# One nanobody, one PASTA domain protein, one substitution at a time

The target is a PASTA domain-containing protein from the bacterium *Microbaculum marinum*. Residues in both chains are numbered sequentially from the first one shown.

Target sequence: MPIRSTGIVLATLAGVTIPMCNASAALAPEYDRARQFAAVAEDGDVAAALADHGLIDRIEWMEDLTYKVWSQNCFVLVTLAPVPPKDGMVGATDYDPAPGTVECE

Starting nanobody: DVQLVESGGGLVQPGGSLRLSCAASGDISRIVFVGWYRQAPGKQRELVATISMDGYEYYADSVKGRFTISRDNAKNTVYLQMNSLRPEDTAVYYCNAFKLLGGGTLYLYWGQGTLVTVSS

Folding the sequences together gives this model.
């Protein structure tokens, strides 16, 4: 049984559905951040920005919606733009990553 | 400290099925997601599917309804069941694992890849 709600209801059973009312407000912070990491790691523009430097090997959370994404000694800062779910579908906020300029140390 | 070994790739006809496996070993205690990516020749690597430790699943739109990601905790193995395969699914498929450590840093570990060819 979920323990706390701050304007959203989280009901957790082992391996069962987490209630999702509005995308960004419906998920526990740990889930939402994990989804943001996944969005950054899966984004084609982020991968393309680092393509000449190898595979993404590290993602650091800097602050809300901002990530530093590394390939070896090179990185790009990535800002996420939230995209709300459509048409009453169950789901969390989608994110549209926007990579910056690659910097190498 | 995390090793990932993919298997199950091969040659299959359009409409066929394959199941990929990703066996994880080493220090796997803080893995939060496991994912499958693919890279076709001349294309960027793209996400195919992910599964969280709590079982939350994500799929790319191009594979929804055809691919299923699953996890066997007893074997520390994640599977990708690929049905209704099409020639555009031809790619090297990579497993990765996302390990969350203190300080808000996510480390990514990659397997070596397994080739899937969908051709008549």
């Amino acid at each position: 049984m979920p323990i706390r709600s701050t304007g959203i209801v989280l009901a957790t059973l082992a391996g069962v559905t987490i209630p999702m009312c509005n995308a960004s407000a419906a998920l526990a912070p740990e889930y939402d951040r994990a989804r943001q990491f996944a969005a950054v790691a899966e984004d084609g523009d982020v991968a393309a920005a680092l393509a000449d430097h190898g595979l993404i090997d590290r993602i650091e959370w800097m602050e809300d919606l901002t990530y530093k994404v590394w390939s070896q000694n090179c990185f790009v800062l990535v800002t996420l733009a939230p995209v709300p779910p459509k048409d009453g579908m169950v789901g969390a906020t989608d994110y549209d990553p926007a990579p910056g300029t690659v910097e190498c140390e | 400290d995390v090793q990932l070994v993919e298997s199950g790739g091969g040659l299959v006809q359009p409409g066929g099925s394959l199941r990929l496996s990703c066996a994880a070993s080493g220090d796997i205690s803080r893995i939060v997601f496991v994912g499958w990516y693919r890279q076709a020749p001349g294309k960027q690597r793209e996400l195919v599917a992910t599964i969280s430790m709590d079982g939350y699943e994500y799929y790319a739109d191009s594979v929804k309804g055809r691919f299923t990601i699953s996890r066997d905790n007893a074997k520390n193995t994640v599977y990708l069941q690929m049905n209704s395969l099409r020639p555009e699914d031809t790619a090297v498929y990579y497993c990765n694992a996302f390990k969350l450590l203190g300080g808000g840093t996510l480390y990514l570990y990659w397997g070596q890849g397994t080739l899937v060819t969908v051709s008549s």

Every structure and outcome here is computed; no design was made or tested in a laboratory, so all statements about binding are predictions.

## D54V

What happens when D54, an acidic residue in the nanobody's CDR2, becomes the nonpolar valine?

Predicted binding is essentially unchanged, and the starting design remains the parent. The model does not settle on one reliable placement against the target, either for the parent or for the new design. There are therefore no trustworthy contacts at position 54 to compare, and the lack of effect has no structural explanation.

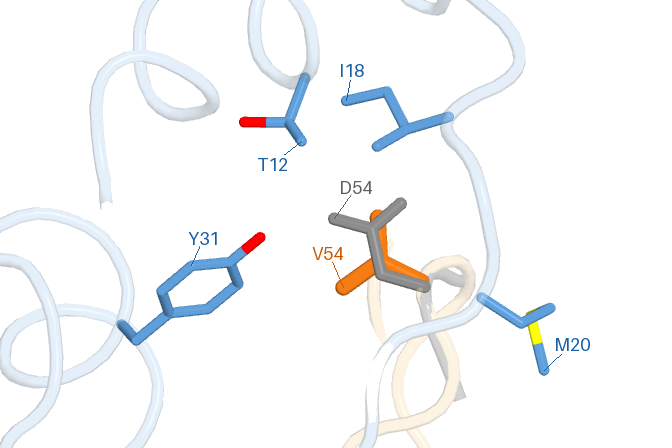
D54V in close-up, with the old side chain in gray, the new one in orange and target residues T12, I18, M20 and Y31 in blue; the old binder is laid onto the new pose. Throughout, dashed lines are the polar contacts of just the one model drawn; the text follows the consensus of the predictions, so the two can differ.

## Y56D

Y56 is also in CDR2. Does it matter if this large aromatic residue is replaced by a small, negatively charged aspartate?

The design is predicted to bind about as well as the parent, which is kept. That is a drastic change of chemistry for so little effect. Still, neither version has a dependable placement, so it is unclear what either side chain would meet on the target.

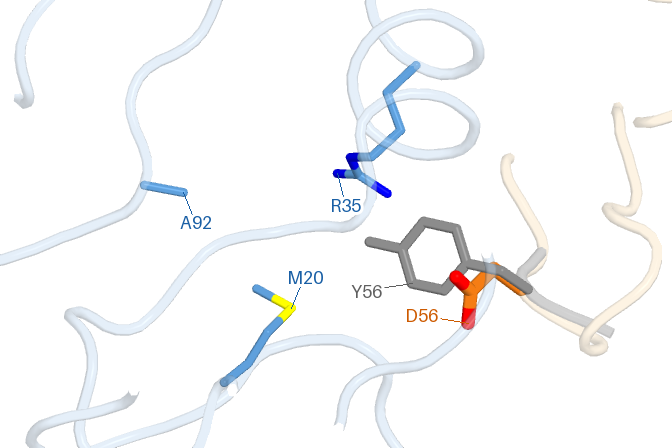
Y56D in close-up, with target residues M20, R35 and A92.

## T105M

In CDR3, can T105 give way to methionine, which is longer and lacks the hydroxyl group?

Predicted binding stays about the same, and the parent does not change. The placement is uncertain before and after, so this result says little about what position 105 needs once the loop has a defined partner.

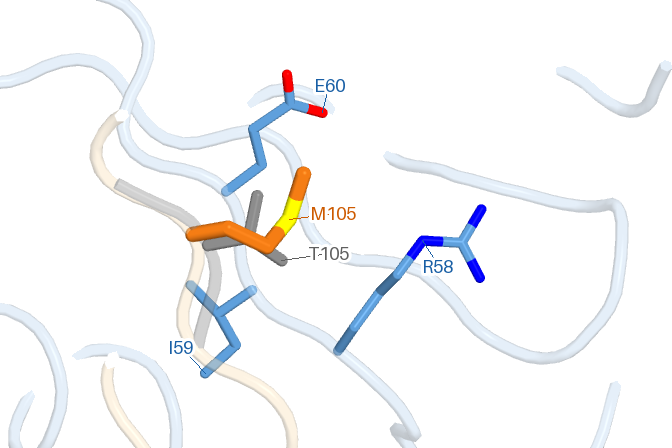
T105M in close-up, with target residues R58, I59 and E60.

## L108K

What if L108, a nonpolar residue near the end of CDR3, becomes a positively charged lysine?

This design is expected to be a weaker binder, so the parent stays. Without a reliable placement, contacts cannot account for the loss. One possible reason is that a charged side chain is a poor substitute for a nonpolar one here.

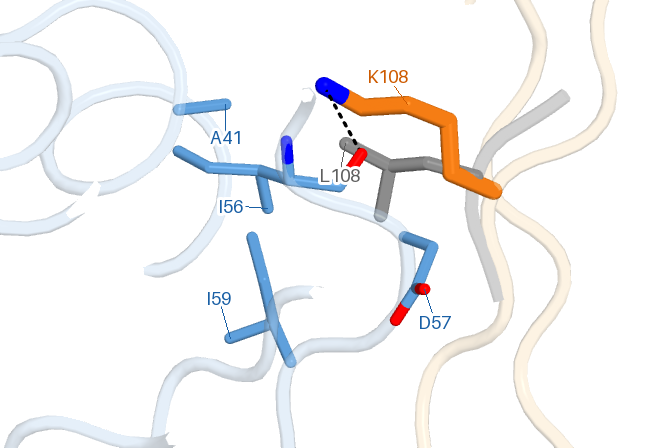
L108K in close-up, with target residues A41, I56, D57 and I59.

## D54Q

Back in CDR2, does D54 fare differently as glutamine, which is polar but uncharged?

It does not: predicted binding is again about level with the parent, which is retained. Valine and glutamine have little in common, yet neither moves the prediction at this position. As before, no settled placement shows what residue 54 faces.

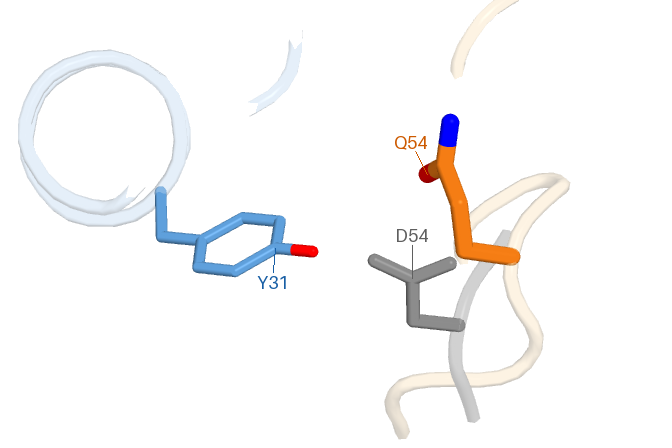
D54Q in close-up, with target residue Y31.

## L108F

Lysine changed both charge and polarity at position 108. What does phenylalanine do there, keeping the side chain nonpolar but making it bulkier and aromatic?

The design is predicted to bind worse than the parent, which carries on. Being nonpolar is evidently not enough to match leucine in these predictions. Size or shape may matter too, though the unsettled placement leaves that untested.

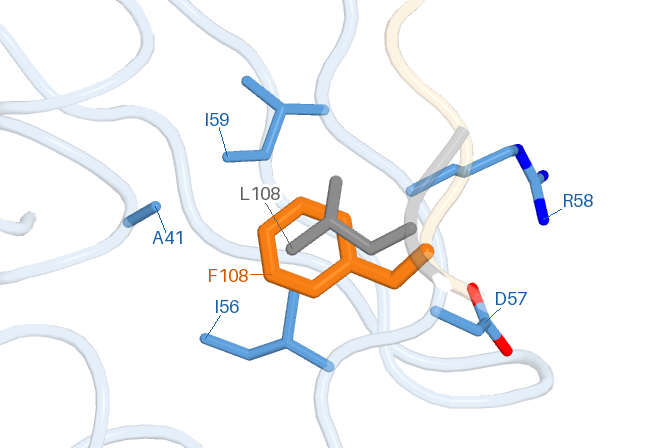
L108F in close-up, with target residues A41, I56, D57, R58 and I59.

## F98M

F98 sits early in CDR3. How does the design respond when this rigid aromatic residue becomes methionine, which is nonpolar but flexible?

Predicted binding is improved, and F98M becomes the new parent. The parent had no dependable placement at this position, whereas M98 now rests against the target's A41. A flexible nonpolar side chain may fit more easily beside small alanine, but with no reliable earlier contact to compare, that is only a suggestion.

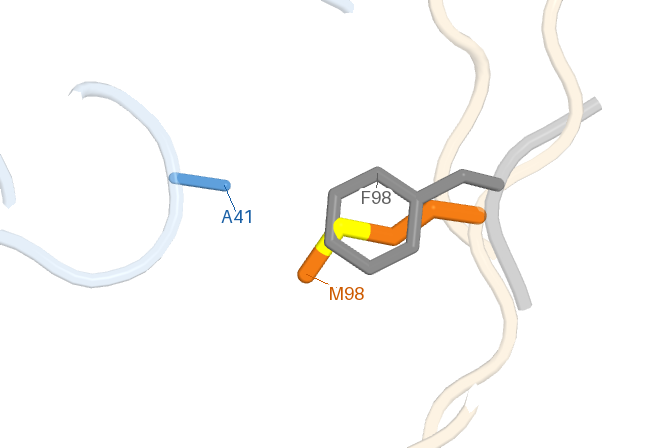
F98M in close-up, with target residue A41.

## L106A

In the F98M parent, L106 in the middle of CDR3 touches the target's F37 and I59, and its backbone hydrogen-bonds with the backbone of I59. What follows when the side chain is cut back to alanine?

The smaller residue is predicted to bind better, and this design becomes the parent. A106 keeps its contact with F37 and the backbone hydrogen bond, but gives up the side-chain contact with I59. Around it, M98 moves from A41 to F37 and L100 gains A34, while T105 loses E60 and L108 loses R58. Contacts are both won and lost, so they do not settle the matter; less bulk at 106 may let the rest of the loop sit better.

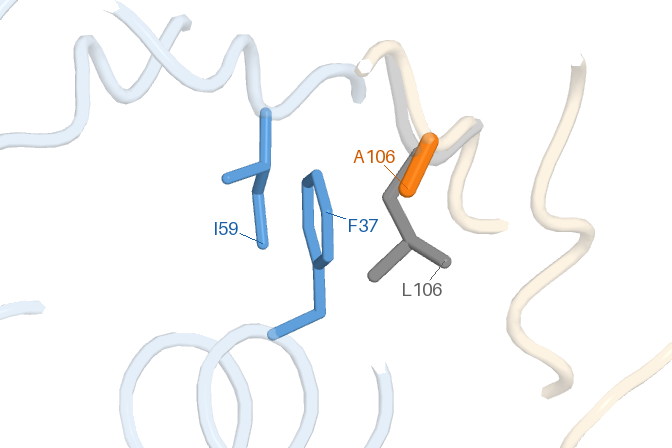
L106A in close-up, with target residues F37 and I59.

## A106I

Does position 106 accept isoleucine, which restores nonpolar bulk in a branched form?

Predicted binding is reduced by a large margin, so alanine is kept. I106 itself still touches F37 and holds the backbone hydrogen bond with I59. The damage shows elsewhere: the nanobody's pose shifts, M98 leaves F37 and L100 leaves A34. The added bulk probably disturbs the fit of the surrounding loop.

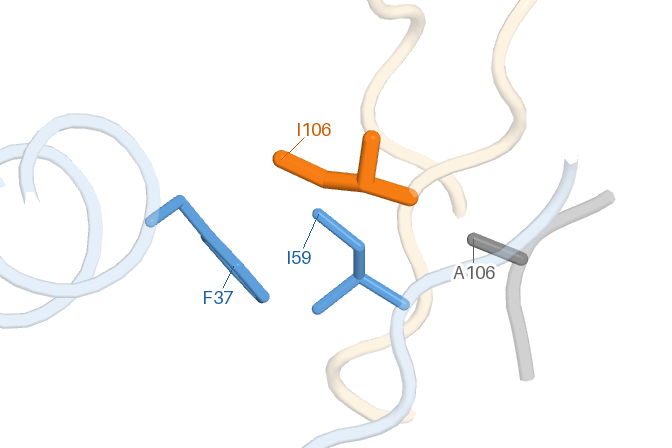
A106I in close-up, with target residues F37 and I59.

## Y56D, on the current parent

Y56D was first tried without a reliable placement. What does the same substitution do now that the parent has one?

Predicted binding is still about the same, and the parent is unchanged. Neither Y56 nor D56 makes a lasting contact with the target, which fits the small effect. The framework residue Q44 does lose its contact with the target's A48, with no clear cost.

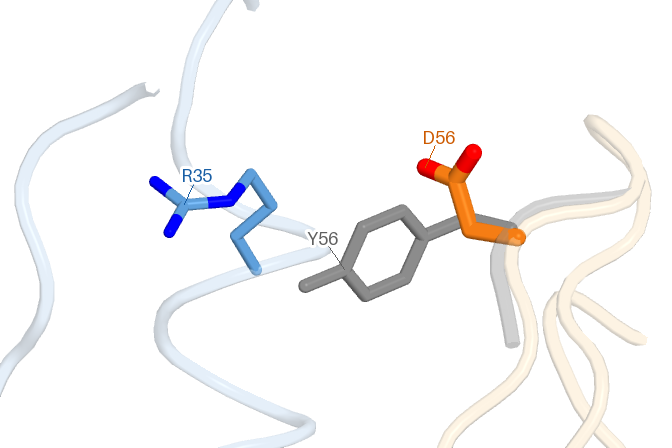
Y56D on the current parent in close-up, with target residue R35.

## A106V

Valine is smaller than isoleucine but still larger than alanine. Can position 106 hold it?

This design is expected to be a much weaker binder, and the parent stays in place. V106 keeps both the F37 contact and the backbone hydrogen bond with I59, but the pose shifts. M98 moves from F37 to A41, L100 loses A34 and Q44 loses A48. New contacts from F33 to A34 and from L108 to R58 do not make up for it in the prediction. As with isoleucine, excess bulk is a likely cause.

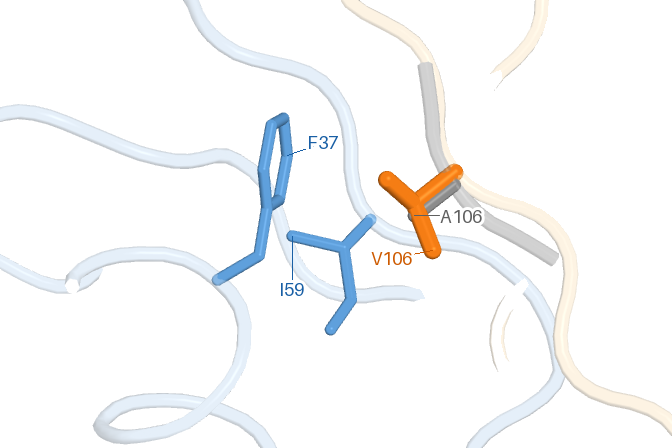
A106V in close-up, with target residues F37 and I59.

## Y56F

Does losing only the hydroxyl group of Y56, while keeping the aromatic ring, make a difference?

The design is predicted to bind as well as the parent, near enough, and the parent is kept. Neither the tyrosine nor the phenylalanine holds a steady contact with the target, so there is little here for the hydroxyl group to influence.

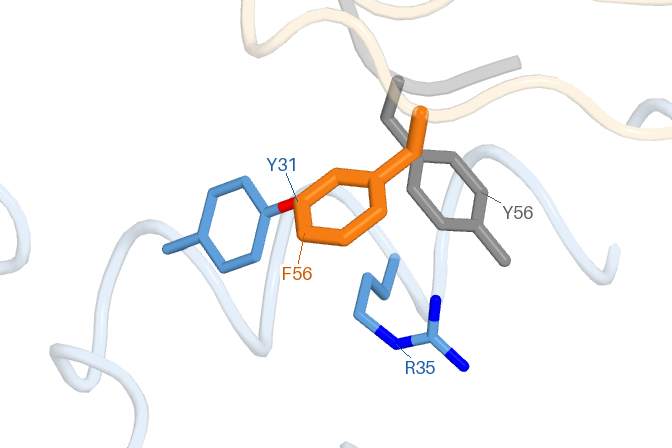
Y56F in close-up, with target residues Y31 and R35.

## A106Q

What if A106 becomes glutamine, adding both length and polarity beside F37?

Predicted binding falls sharply, and the parent survives. The model no longer gives a trustworthy placement, so the parent's contact with F37 and its backbone hydrogen bond with I59 cannot be relied on here. A longer, polar side chain is probably a poor match for a spot next to aromatic F37.

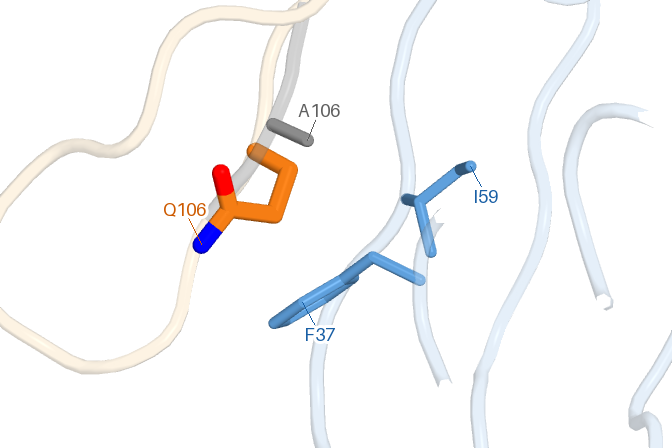
A106Q in close-up, with target residues F37 and I59.

## T105G

T105 lies against the target's R58 in the parent. What is left if its side chain is removed altogether by glycine?

The result is expected to be a far weaker binder, so T105 is retained. G105 makes only faint contact with F37, I59 and E60, and the R58 contact is gone. Q44 also loses A48, and L100 loses A34. A new salt bridge between the nanobody's R30 and the target's E30, plus contact between V32 and A34, does not rescue the prediction. The missing side chain is a plausible reason.

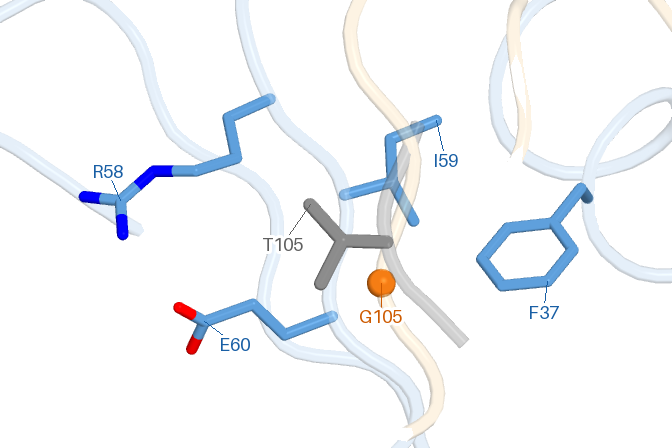
T105G in close-up, with target residues F37, R58, I59 and E60.

## T105A

Alanine restores a single methyl group at position 105. Is that enough?

Predicted binding is again much reduced, and the parent continues with threonine. A105 has only slight contact with I59 and E60, and none with R58. Other losses follow: Y37's side-chain hydrogen bond to the backbone of A41, Q44's contact with A48 and T50's contact with E42. Alanine seems too small to replace threonine here.

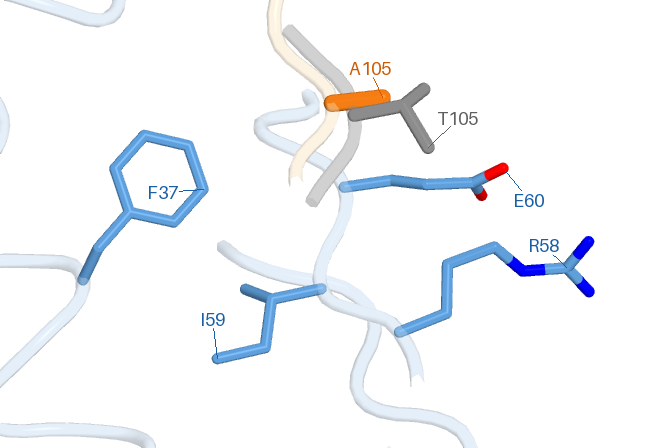
T105A in close-up, with target residues F37, R58, I59 and E60.

## L100I

In CDR3, L100 touches the target's A34 and F37. Does it matter if it becomes isoleucine, a nonpolar residue of the same size but different branching?

Predicted binding is practically unchanged, and the parent remains. I100 reaches the same two target residues, A34 and F37. Similar size and polarity probably explain why the exchange is neutral.

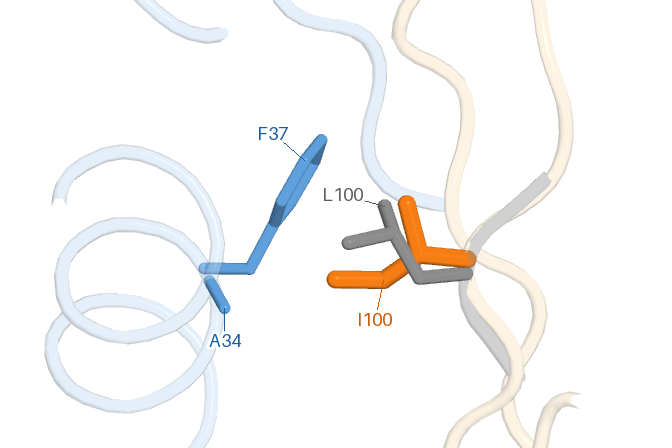
L100I in close-up, with target residues A34 and F37.

## A106S

Serine is nearly as small as alanine but carries a hydroxyl group. Does position 106 tolerate that?

The design is predicted to bind far worse, leaving A106 in the parent. On paper the contacts look good: S106 keeps F37 and the backbone hydrogen bond with I59, and its side chain adds a hydrogen bond to the backbone of I59. The only listed loss is L100's contact with A34, which hardly explains so large a drop. The added polarity next to F37 may be part of the cost.

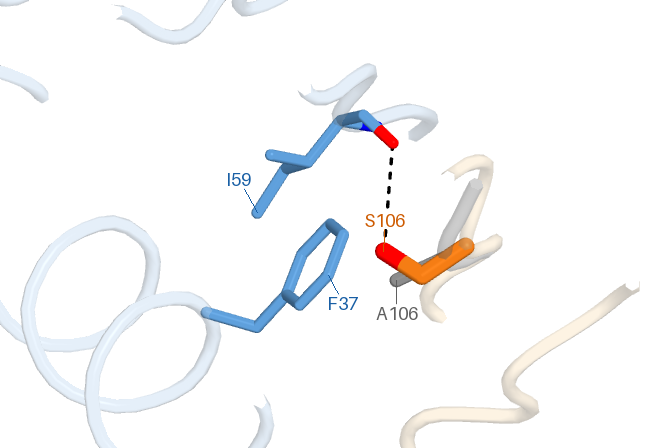
A106S in close-up, with target residues F37 and I59.

## Y58N

Y58, in CDR2, has no steady contact with the target in the parent. What changes when it becomes asparagine, which is smaller and polar?

Predicted binding is improved, and Y58N is carried forward. N58 forms a hydrogen bond to the target's E42, a new link to an acidic residue, while Q44 loses its contact with A48. A polar side chain that can hydrogen-bond suits E42, which likely contributes to the gain.

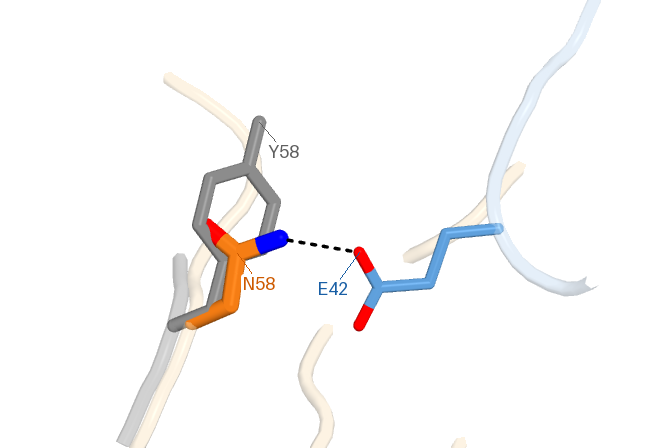
Y58N in close-up, with target residue E42.

## The best design

The best design overall combines F98M, L106A and Y58N, and it is predicted to bind far better than the starting nanobody. Its modelled placement on the target is now a confident one.

Final nanobody: DVQLVESGGGLVQPGGSLRLSCAASGDISRIVFVGWYRQAPGKQRELVATISMDGYENYADSVKGRFTISRDNAKNTVYLQMNSLRPEDTAVYYCNAMKLLGGGTAYLYWGQGTLVTVSS

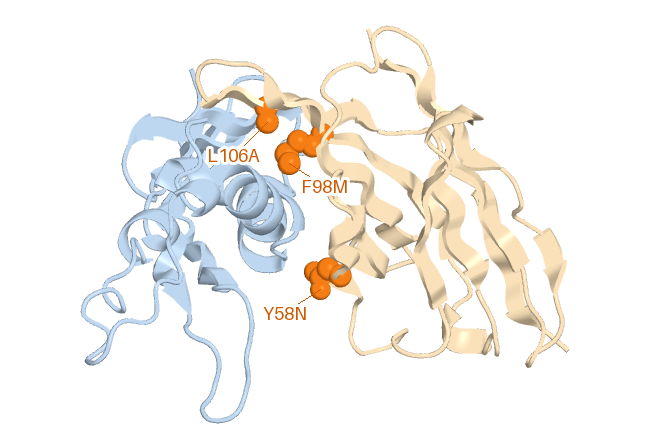
The whole final complex, with the target in pale blue, the binder in pale orange and the side chains that differ from the start as orange spheres.

## What this target wants from a binder

The predictions favor a CDR3 that lies along the target strand from D57 to W61 while reaching helix residue F37. In the final model, the backbones of G104, A106 and L108 hydrogen-bond with those of W61, I59 and D57.

Position 106 is the most demanding one tested: small and nonpolar is favored. Leucine is predicted to be worse than alanine, and isoleucine, valine, glutamine and serine much worse, so both bulk and polarity are best avoided. At 105, threonine beside R58 is favored over glycine and alanine; methionine looked neutral, but only before the pose was settled.

Nonpolar side chains suit 98 and 100, which meet F37. Methionine is favored over phenylalanine at 98, and leucine and isoleucine are interchangeable at 100. Leucine is the safest choice at 108, where it touches I56, D57 and I59, although lysine and phenylalanine were judged there without a reliable pose.

Acidic E42 calls for polar partners: N58 and T50 both hydrogen-bond to it, with F33 and L47 resting alongside. The framework also helps, through Y37 at A41 and through R45 and W110 at L55, but none of these residues was varied. Positions 54 and 56 appear tolerant, so changes there are expected to bring little, with the evidence for 54 coming only from the unsettled starting pose.